Side-chain changes in a minibinder against DNA-deoxyinosine glycosylase

The target was DNA-deoxyinosine glycosylase from Bacteroidaceae.

Target sequence: MKKDELLKNRVQSLPPIIDESSEILILGTMPGKESLRSKEYYAAPNNSFWKIMKRLFNSNMEFKNYEEKVSCLKKHHIALWDTLQSCERESSLDSNIKEEEYNDIDDLLSRYPQIKKVIFNGKKAANYYKTRLPSSIAYSTSNACAKKVEEKIQNWSNVLNAKY

Starting binder sequence: QNEERLAEVKKFIDDQNIELDDVDDPSEDMFQVFAEMIRLARESTAPAEEKDKLMDAYLDRLHAARDKHLDEKKAQQ

Computed backbone of the complex, before any changes:
Amino acid sequence: MKKDELLKNRVQSLPPIIDESSEILILGTMPGKESLRSKEYYAAPNNSFWKIMKRLFNSNMEFKNYEEKVSCLKKHHIALWDTLQSCERESSLDSNIKEEEYNDIDDLLSRYPQIKKVIFNGKKAANYYKTRLPSSIAYSTSNACAKKVEEKIQNWSNVLNAKY
Amino acid sequence: QNEERLAEVKKFIDDQNIELDDVDDPSEDMFQVFAEMIRLARESTAPAEEKDKLMDAYLDRLHAARDKHLDEKKAQQ
Repeated sequence: MKKDELLKNRVQSLPPIIDESSEILILGTMPGKESLRSKEYYAAPNNSFWKIMKRLFNSNMEFKNYEEKVSCLKKHHIALWDTLQSCERESSLDSNIKEEEYNDIDDLLSRYPQIKKVIFNGKKAANYYKTRLPSSIAYSTSNACAKKVEEKIQNWSNVLNAKY
Repeated sequence: QNEERLAEVKKFIDDQNIELDDVDDPSEDMFQVFAEMIRLARESTAPAEEKDKLMDAYLDRLHAARDKHLDEKKAQQ
């Protein structure tokens, strides 16, 4: 069946990390394979997101587990989501993303009006959603972005207005 | 021709959402890595998991070639 064939490669994105104190929403495109498997944002070992967050917000100390990562973001009023709700993807190659369905980010922002800024994790996320809030595009934390980790830390420090 | 190779590389970078500063002057090593990445993306029949592993390895090689290229540029100044 065509519907059954489409569903065999279909992946669903993760629910947002968010609460009533969130002031900044970070949007990626779609979780990678490791993140979908573990149900943890930015789980790929070569993704620099958590290296950056620990540098900016955890005194460069390792997080003990995912719950600590989530707590750190909430403590600093940072929400996470992705622009895509679901898509078909045969591999992690971005050129293979098909049949996109989008998260309703305008609805999320209406439910969390304390969010005042959007940060896109990479250029592709910014192509999938246009916000009326102040926004910035940060260097992608993915290994597909060739910036060195320290350059990414400096860039994210600037867009998050976080000194380290 | 370098112009044709550069155009193909720039298209691939955009298609794959690769972020690389100042890609207008790739080294030969970088072109070779891009050629392998393009072949993997377009022509490989390998299982998706194997393609993902190979792409990650090529990205690591691309970063190393980019770093070498930057170091060589500094040495020529």

All structures and binding outcomes described here were predicted by computation rather than measured.

The first variant carried A48S in helix 3 of the binder, where Ala48 rested against target Ser91. Its predicted interaction kept about the strength of the reference, meaning the best design so far, which at this point was the starting binder. Ser48 formed hydrogen bonds to target Lys33 and the Glu90 backbone. Elsewhere, binder Ile18 lost its packing against target Ala144, and binder Glu19 and Asp60 lost hydrogen bonds to the target's Lys123 backbone and Asn143, respectively. The gains and losses may have cancelled, and the change was not kept.

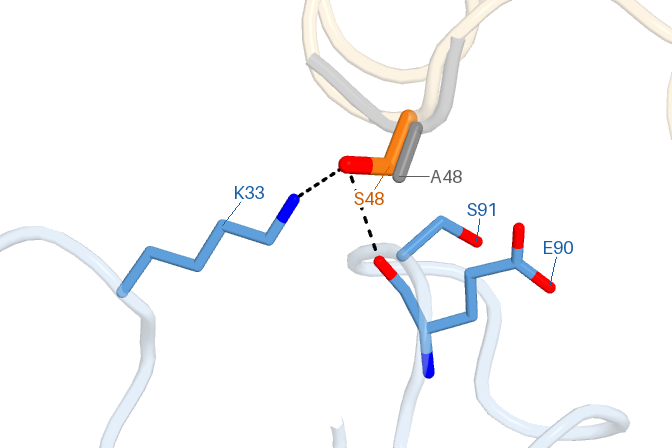
A48S with target Lys33, Glu90 and Ser91, showing the old side chain in gray, the new one in orange and target residues in blue. Here and below, any dashes link polar atoms that lie close in one sampled model; some don't hold up in repeat predictions, and the text doesn't count them.

D15E lengthened an acidic side chain in helix 1 that had only grazed target Asp94 and Ser95. This binder was expected to bind about as avidly as the reference. Glu15 made a backbone-to-backbone hydrogen bond with target Ser95. Such a bond does not involve the side chain, which suggested that the extra length added little. Asp15 was retained.

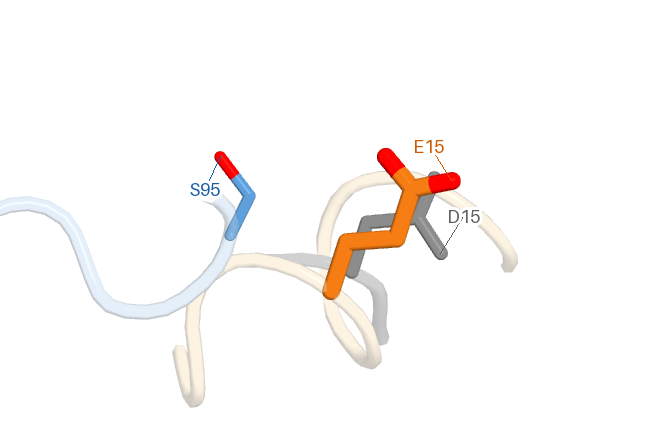
D15E with target Ser95.

A41I placed a larger, branched side chain in helix 2, where Ala41 had made marginal contact with target Leu93. The variant was predicted to underperform the reference. No reliable bound arrangement emerged, so its contacts could not be assigned. Isoleucine may have crowded a space suited to alanine, and the change was dropped.

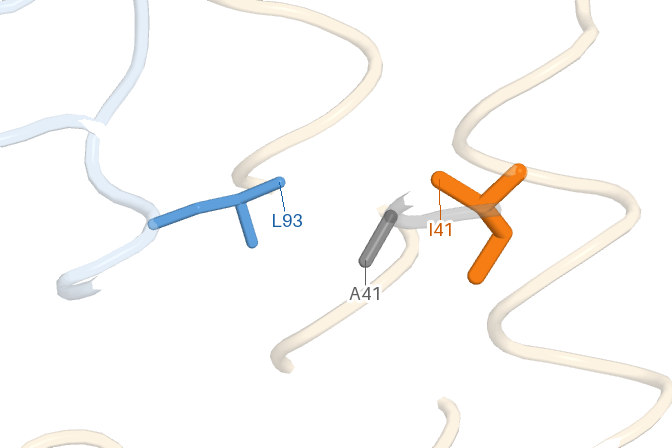
A41I laid onto the earlier design's pose, with target Leu93.

D60L replaced a helix 3 aspartate that was hydrogen-bonded to target Asn143. Against the reference, modelled binding was roughly equivalent. Leu60 made no persistent contact with the target, so the original hydrogen bond appeared dispensable, perhaps because water competes well for exposed polar groups. Asp60 stayed in place.

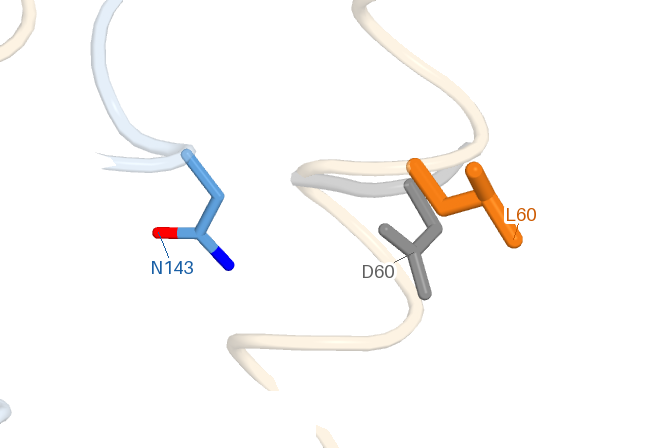
D60L with target Asn143.

D21R reversed the charge of a binder loop residue that formed a salt bridge with target Lys147. The predicted interaction suffered. The variant could not be placed on the target with confidence, but a plausible cause was that arginine turned an attraction to the lysine into a repulsion. Asp21 was kept.

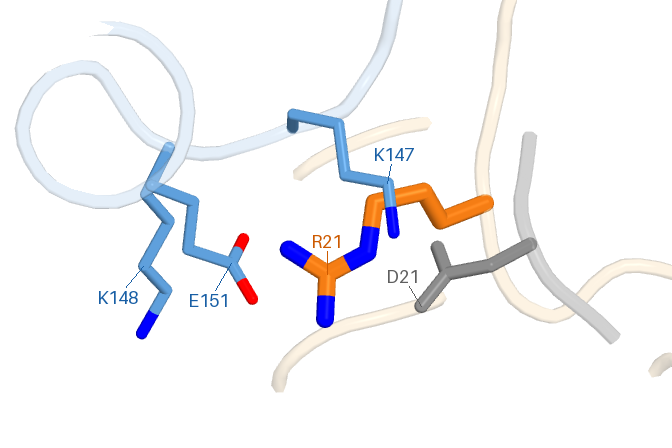
D21R laid onto the earlier design's pose, with target Lys147, Lys148 and Glu151.

L59F introduced an aromatic ring in helix 3, where Leu59 lay against target Asn143 and Ala144. In this variant, computed binding was stronger than in the reference. Phe59 touched the same target residues, while the packing of binder Ile18 against Ala144 and the hydrogen bond from binder Asp60 to Asn143 were lost. The broad, flat ring probably covered this target loop well enough to outweigh those losses. L59F was carried forward in the new reference.

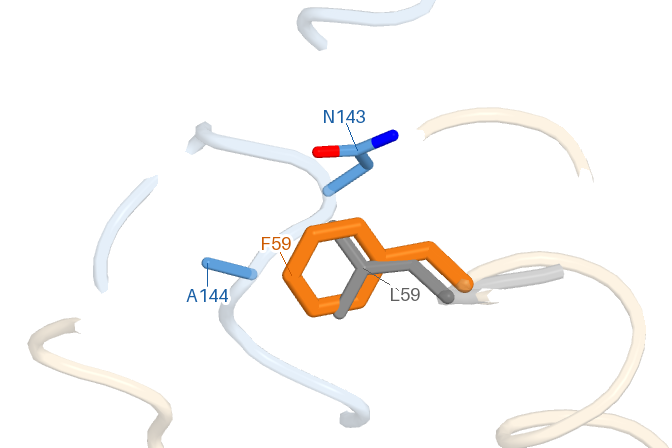
L59F with target Asn143 and Ala144.

D56T altered a helix 3 residue that was hydrogen-bonded to target Asn46. The modelled interaction lost strength against the reference. No dependable structure of the complex was obtained. Threonine is polar but lacks the carboxylate and is less favorable in a helix, so it may have failed to maintain the bond to Asn46. The change was discarded.

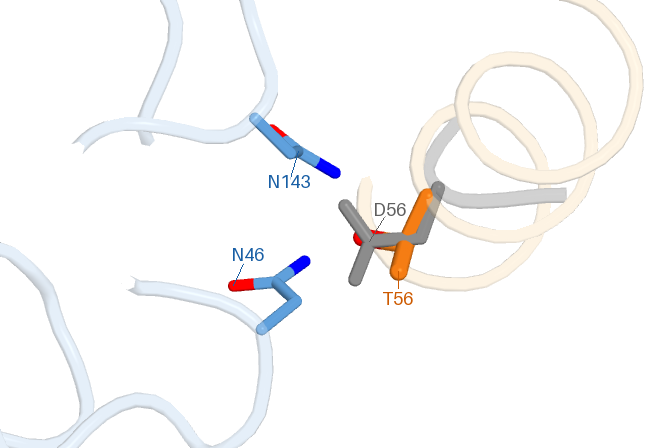
D56T with target Asn46 and Asn143.

F31L reduced the size of a hydrophobic residue in helix 2 that had no consistent contact with the target. The resulting binder was expected to bind more avidly than the reference. Leu31 had no consistent target contact either, so the interface did not explain the gain, although an effect on the packing of the binder's own helices was possible. F31L was adopted, making L59F+F31L the reference.

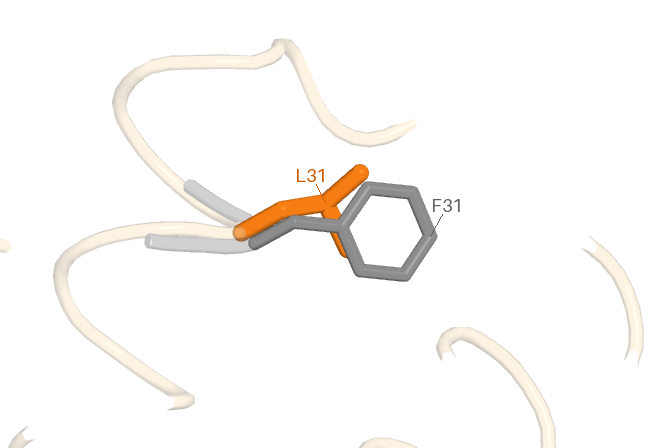
F31L, with no target residue close enough to be drawn.

I18K put a positive charge in the binder loop after helix 1, where Ile18 now only brushed target Ala144. The variant was predicted to underperform the reference by a wide margin. Its position on the target was uncertain, leaving the cause open. Lysine may have been repelled by nearby target Lys123, or the loop may have needed a hydrophobic side chain to hold its shape. Ile18 was retained.

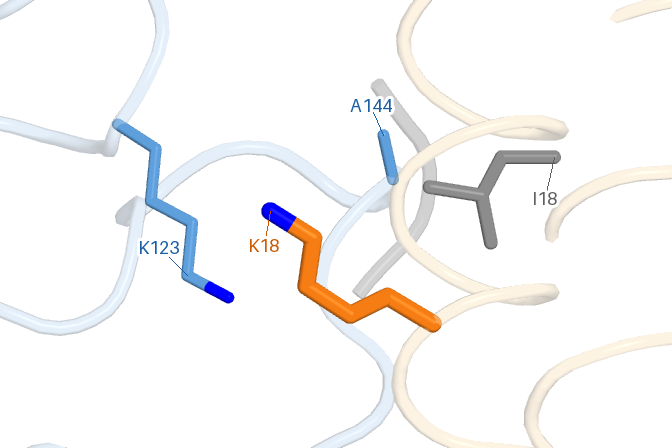
I18K laid onto the earlier design's pose, with target Lys123 and Ala144.

E19Q removed the charge from the next residue in that loop. Glu19 was hydrogen-bonded to the backbone of target Ser140, lay against Ser140 and Cys145, and paired its own backbone with those of target Ala144 and Ala146. Compared with the reference, predicted binding was weaker. Gln19 preserved the backbone pairing and the Cys145 contact but lost both interactions with Ser140, and a new salt bridge between binder Asp71 and target Lys148 did not compensate. The carboxylate was probably the better acceptor for the Ser140 backbone, and Glu19 was kept.

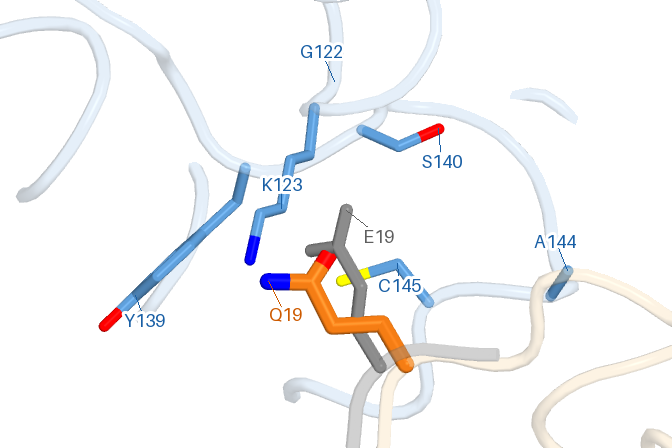
E19Q with nearby target residues, including Ser140, Ala144 and Cys145.

Q76A shortened a residue near the end of helix 3 that made no lasting contact with the target. The computed interaction benefited. Ala76 likewise made no lasting contact, so the gain had no direct explanation at the interface. Alanine's strong preference for helices may have steadied the end of the binder. The reference became L59F+F31L+Q76A.

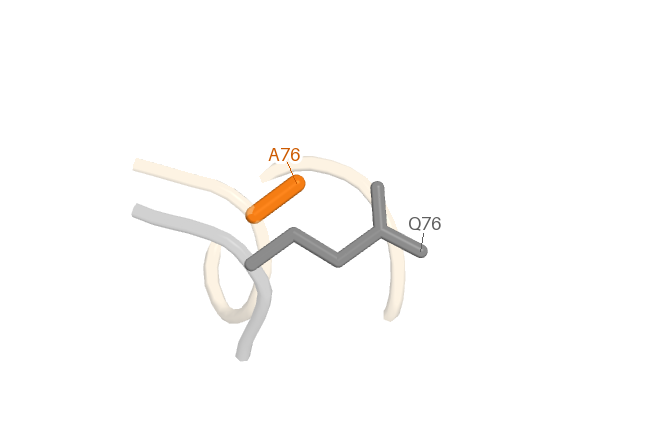
Q76A, with no target residue near enough to be shown.

E19V placed a short, branched hydrophobic residue at the loop position where glutamate engaged target Ser140 and the stretch from Ala144 to Ala146. In this variant, modelled binding was weaker than in the reference. Val19 kept the backbone pairing and touched target Cys145 and Lys147, but no longer engaged Ser140. Binder Glu49 gained a salt bridge to target Arg37, while binder Arg66 lost both its salt bridge to target Glu151 and its close approach to the like-charged Lys147. Both replacements for Glu19 had given up the Ser140 hydrogen bond, supporting the inference that it mattered. The change was not adopted.

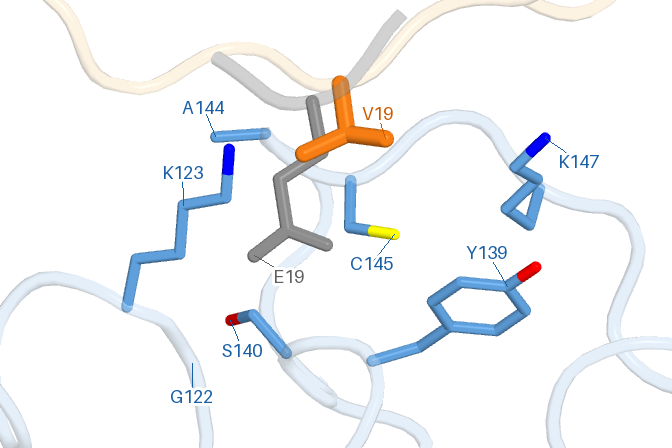
E19V with nearby target residues, including Ser140, Ala144, Cys145 and Lys147.

D67A removed a helix 3 carboxylate that sat against target Lys148. The predicted interaction lost a great deal of strength relative to the reference. Ala67 had no stable target contact, and the salt bridge from binder Arg66 to target Glu151 disappeared, although binder Glu19 regained a hydrogen bond to the target's Lys123 backbone. Asp67 may have both complemented the lysine-rich target loop and helped orient its neighbor Arg66. It was left in place.

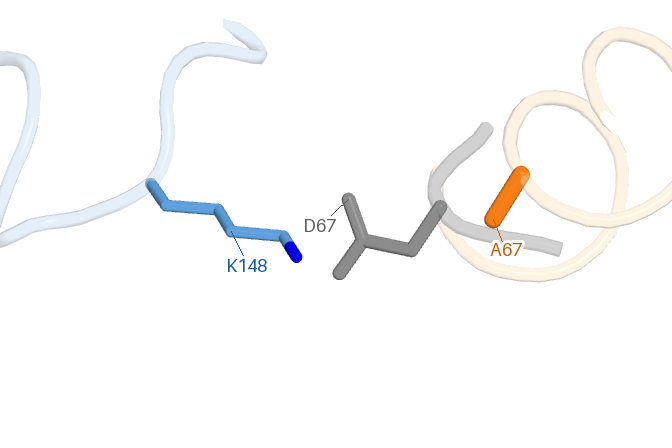
D67A with target Lys148.

D56L put a hydrophobic residue in helix 3 where Asp56, in the current reference, was hydrogen-bonded to target Asn46 and Asn143. This binder was expected to bind less avidly than the reference. Leu56 made only glancing contact with the asparagines, whose amide groups its side chain could not bond with. Together with D56T, this suggested that the site preferred a carboxylate to either a hydroxyl or a hydrocarbon. Asp56 was retained.

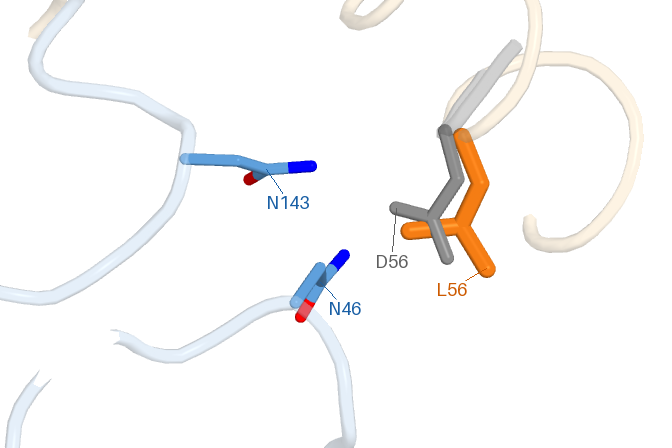
D56L with target Asn46 and Asn143.

P26L replaced a proline in the binder loop before helix 2 that had no sustained contact with the target. The variant was predicted to outperform the reference. Leu26 made no sustained contact of its own, but binder Gln16 gained a hydrogen bond to the backbone of target Ser95, and binder Glu49 formed a salt bridge with target Arg37. Removing proline's backbone constraint may have let the binder settle more favorably on the target. The change was carried forward, giving L59F+F31L+Q76A+P26L.

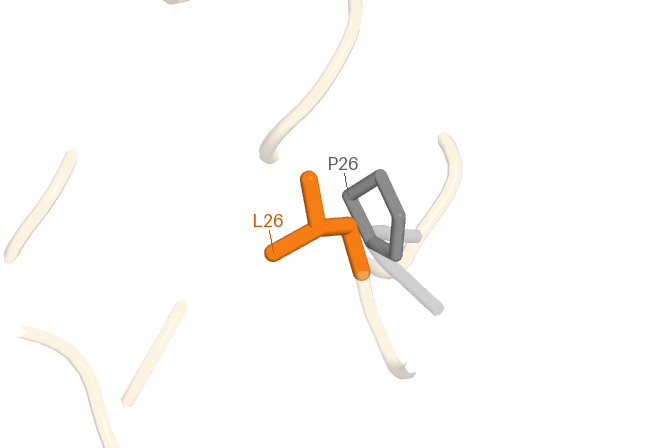
P26L, with no target residue close enough to be drawn.

A48M introduced a long, flexible side chain in helix 3, where Ala48 now rested against target Glu90 and Ser91. Against the reference, computed binding was weaker. Met48 kept those contacts and also reached target Lys33. However, binder Gln16 lost its hydrogen bonds to the backbones of target Asp94 and Ser95, and binder Asp52 lost its packing against target Ser91. Since the small serine had been tolerated earlier, methionine's bulk probably shifted the binder away from this stretch of the target. Ala48 was kept.

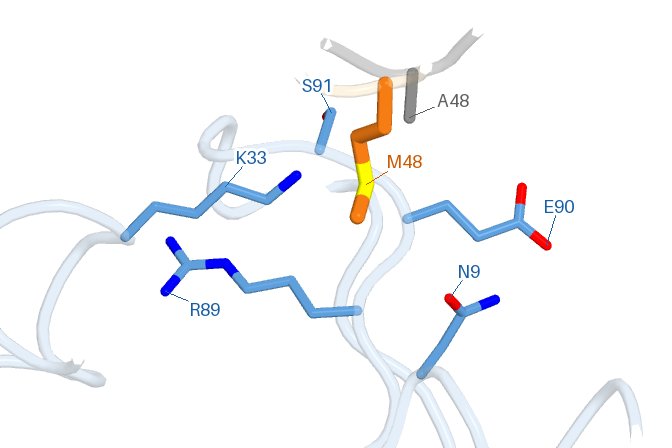
A48M with nearby target residues, including Lys33, Glu90 and Ser91.

The best design overall was L59F+F31L+Q76A+P26L. It was predicted to bind far better than the starting binder, and its interface was modelled with confidence.

Final binder sequence: QNEERLAEVKKFIDDQNIELDDVDDLSEDMLQVFAEMIRLARESTAPAEEKDKLMDAYFDRLHAARDKHLDEKKAAQ

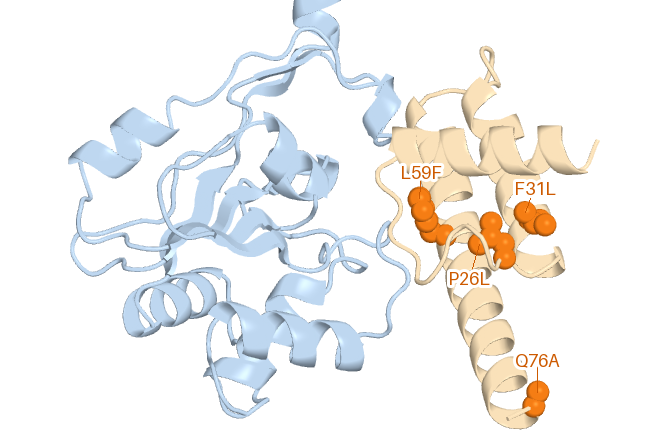
The whole final complex, with the target in pale blue, the binder in pale orange and the side chains that differ from the start as orange spheres.

Taken together, the predictions favored a binder that held the target segment from Ser140 to Lys148 with acidic side chains and an aromatic ring. The preferred binder residues were Glu19 to bond with the Ser140 backbone, Asp21 and Asp67 to face Lys147 and Lys148, Asp56 to bridge target Asn46 and Asn143, and Phe59 to cover Asn143 and Ala144. Binder His63 and Arg66 also lined this region in the final model. A second target patch, from Glu90 to Ser95 together with Lys33 and Arg37, was met by binder Gln16, Asn17, Glu49, Asp52 and Met55. Like His63 and Arg66, these were never varied, so their roles were inferred from contacts alone. Beside that patch, small side chains suited binder positions 41 and 48.

The predictions disfavored removing or reversing the charge at binder positions 19, 21, 56 and 67, placing lysine at 18, or adding much bulk at 41 or 48, whereas positions 15 and 60 tolerated the changes tried. They also favored Leu26, Leu31 and Ala76, none of which steadily touched the target, suggesting that the framework supporting the interface mattered along with the contacts themselves.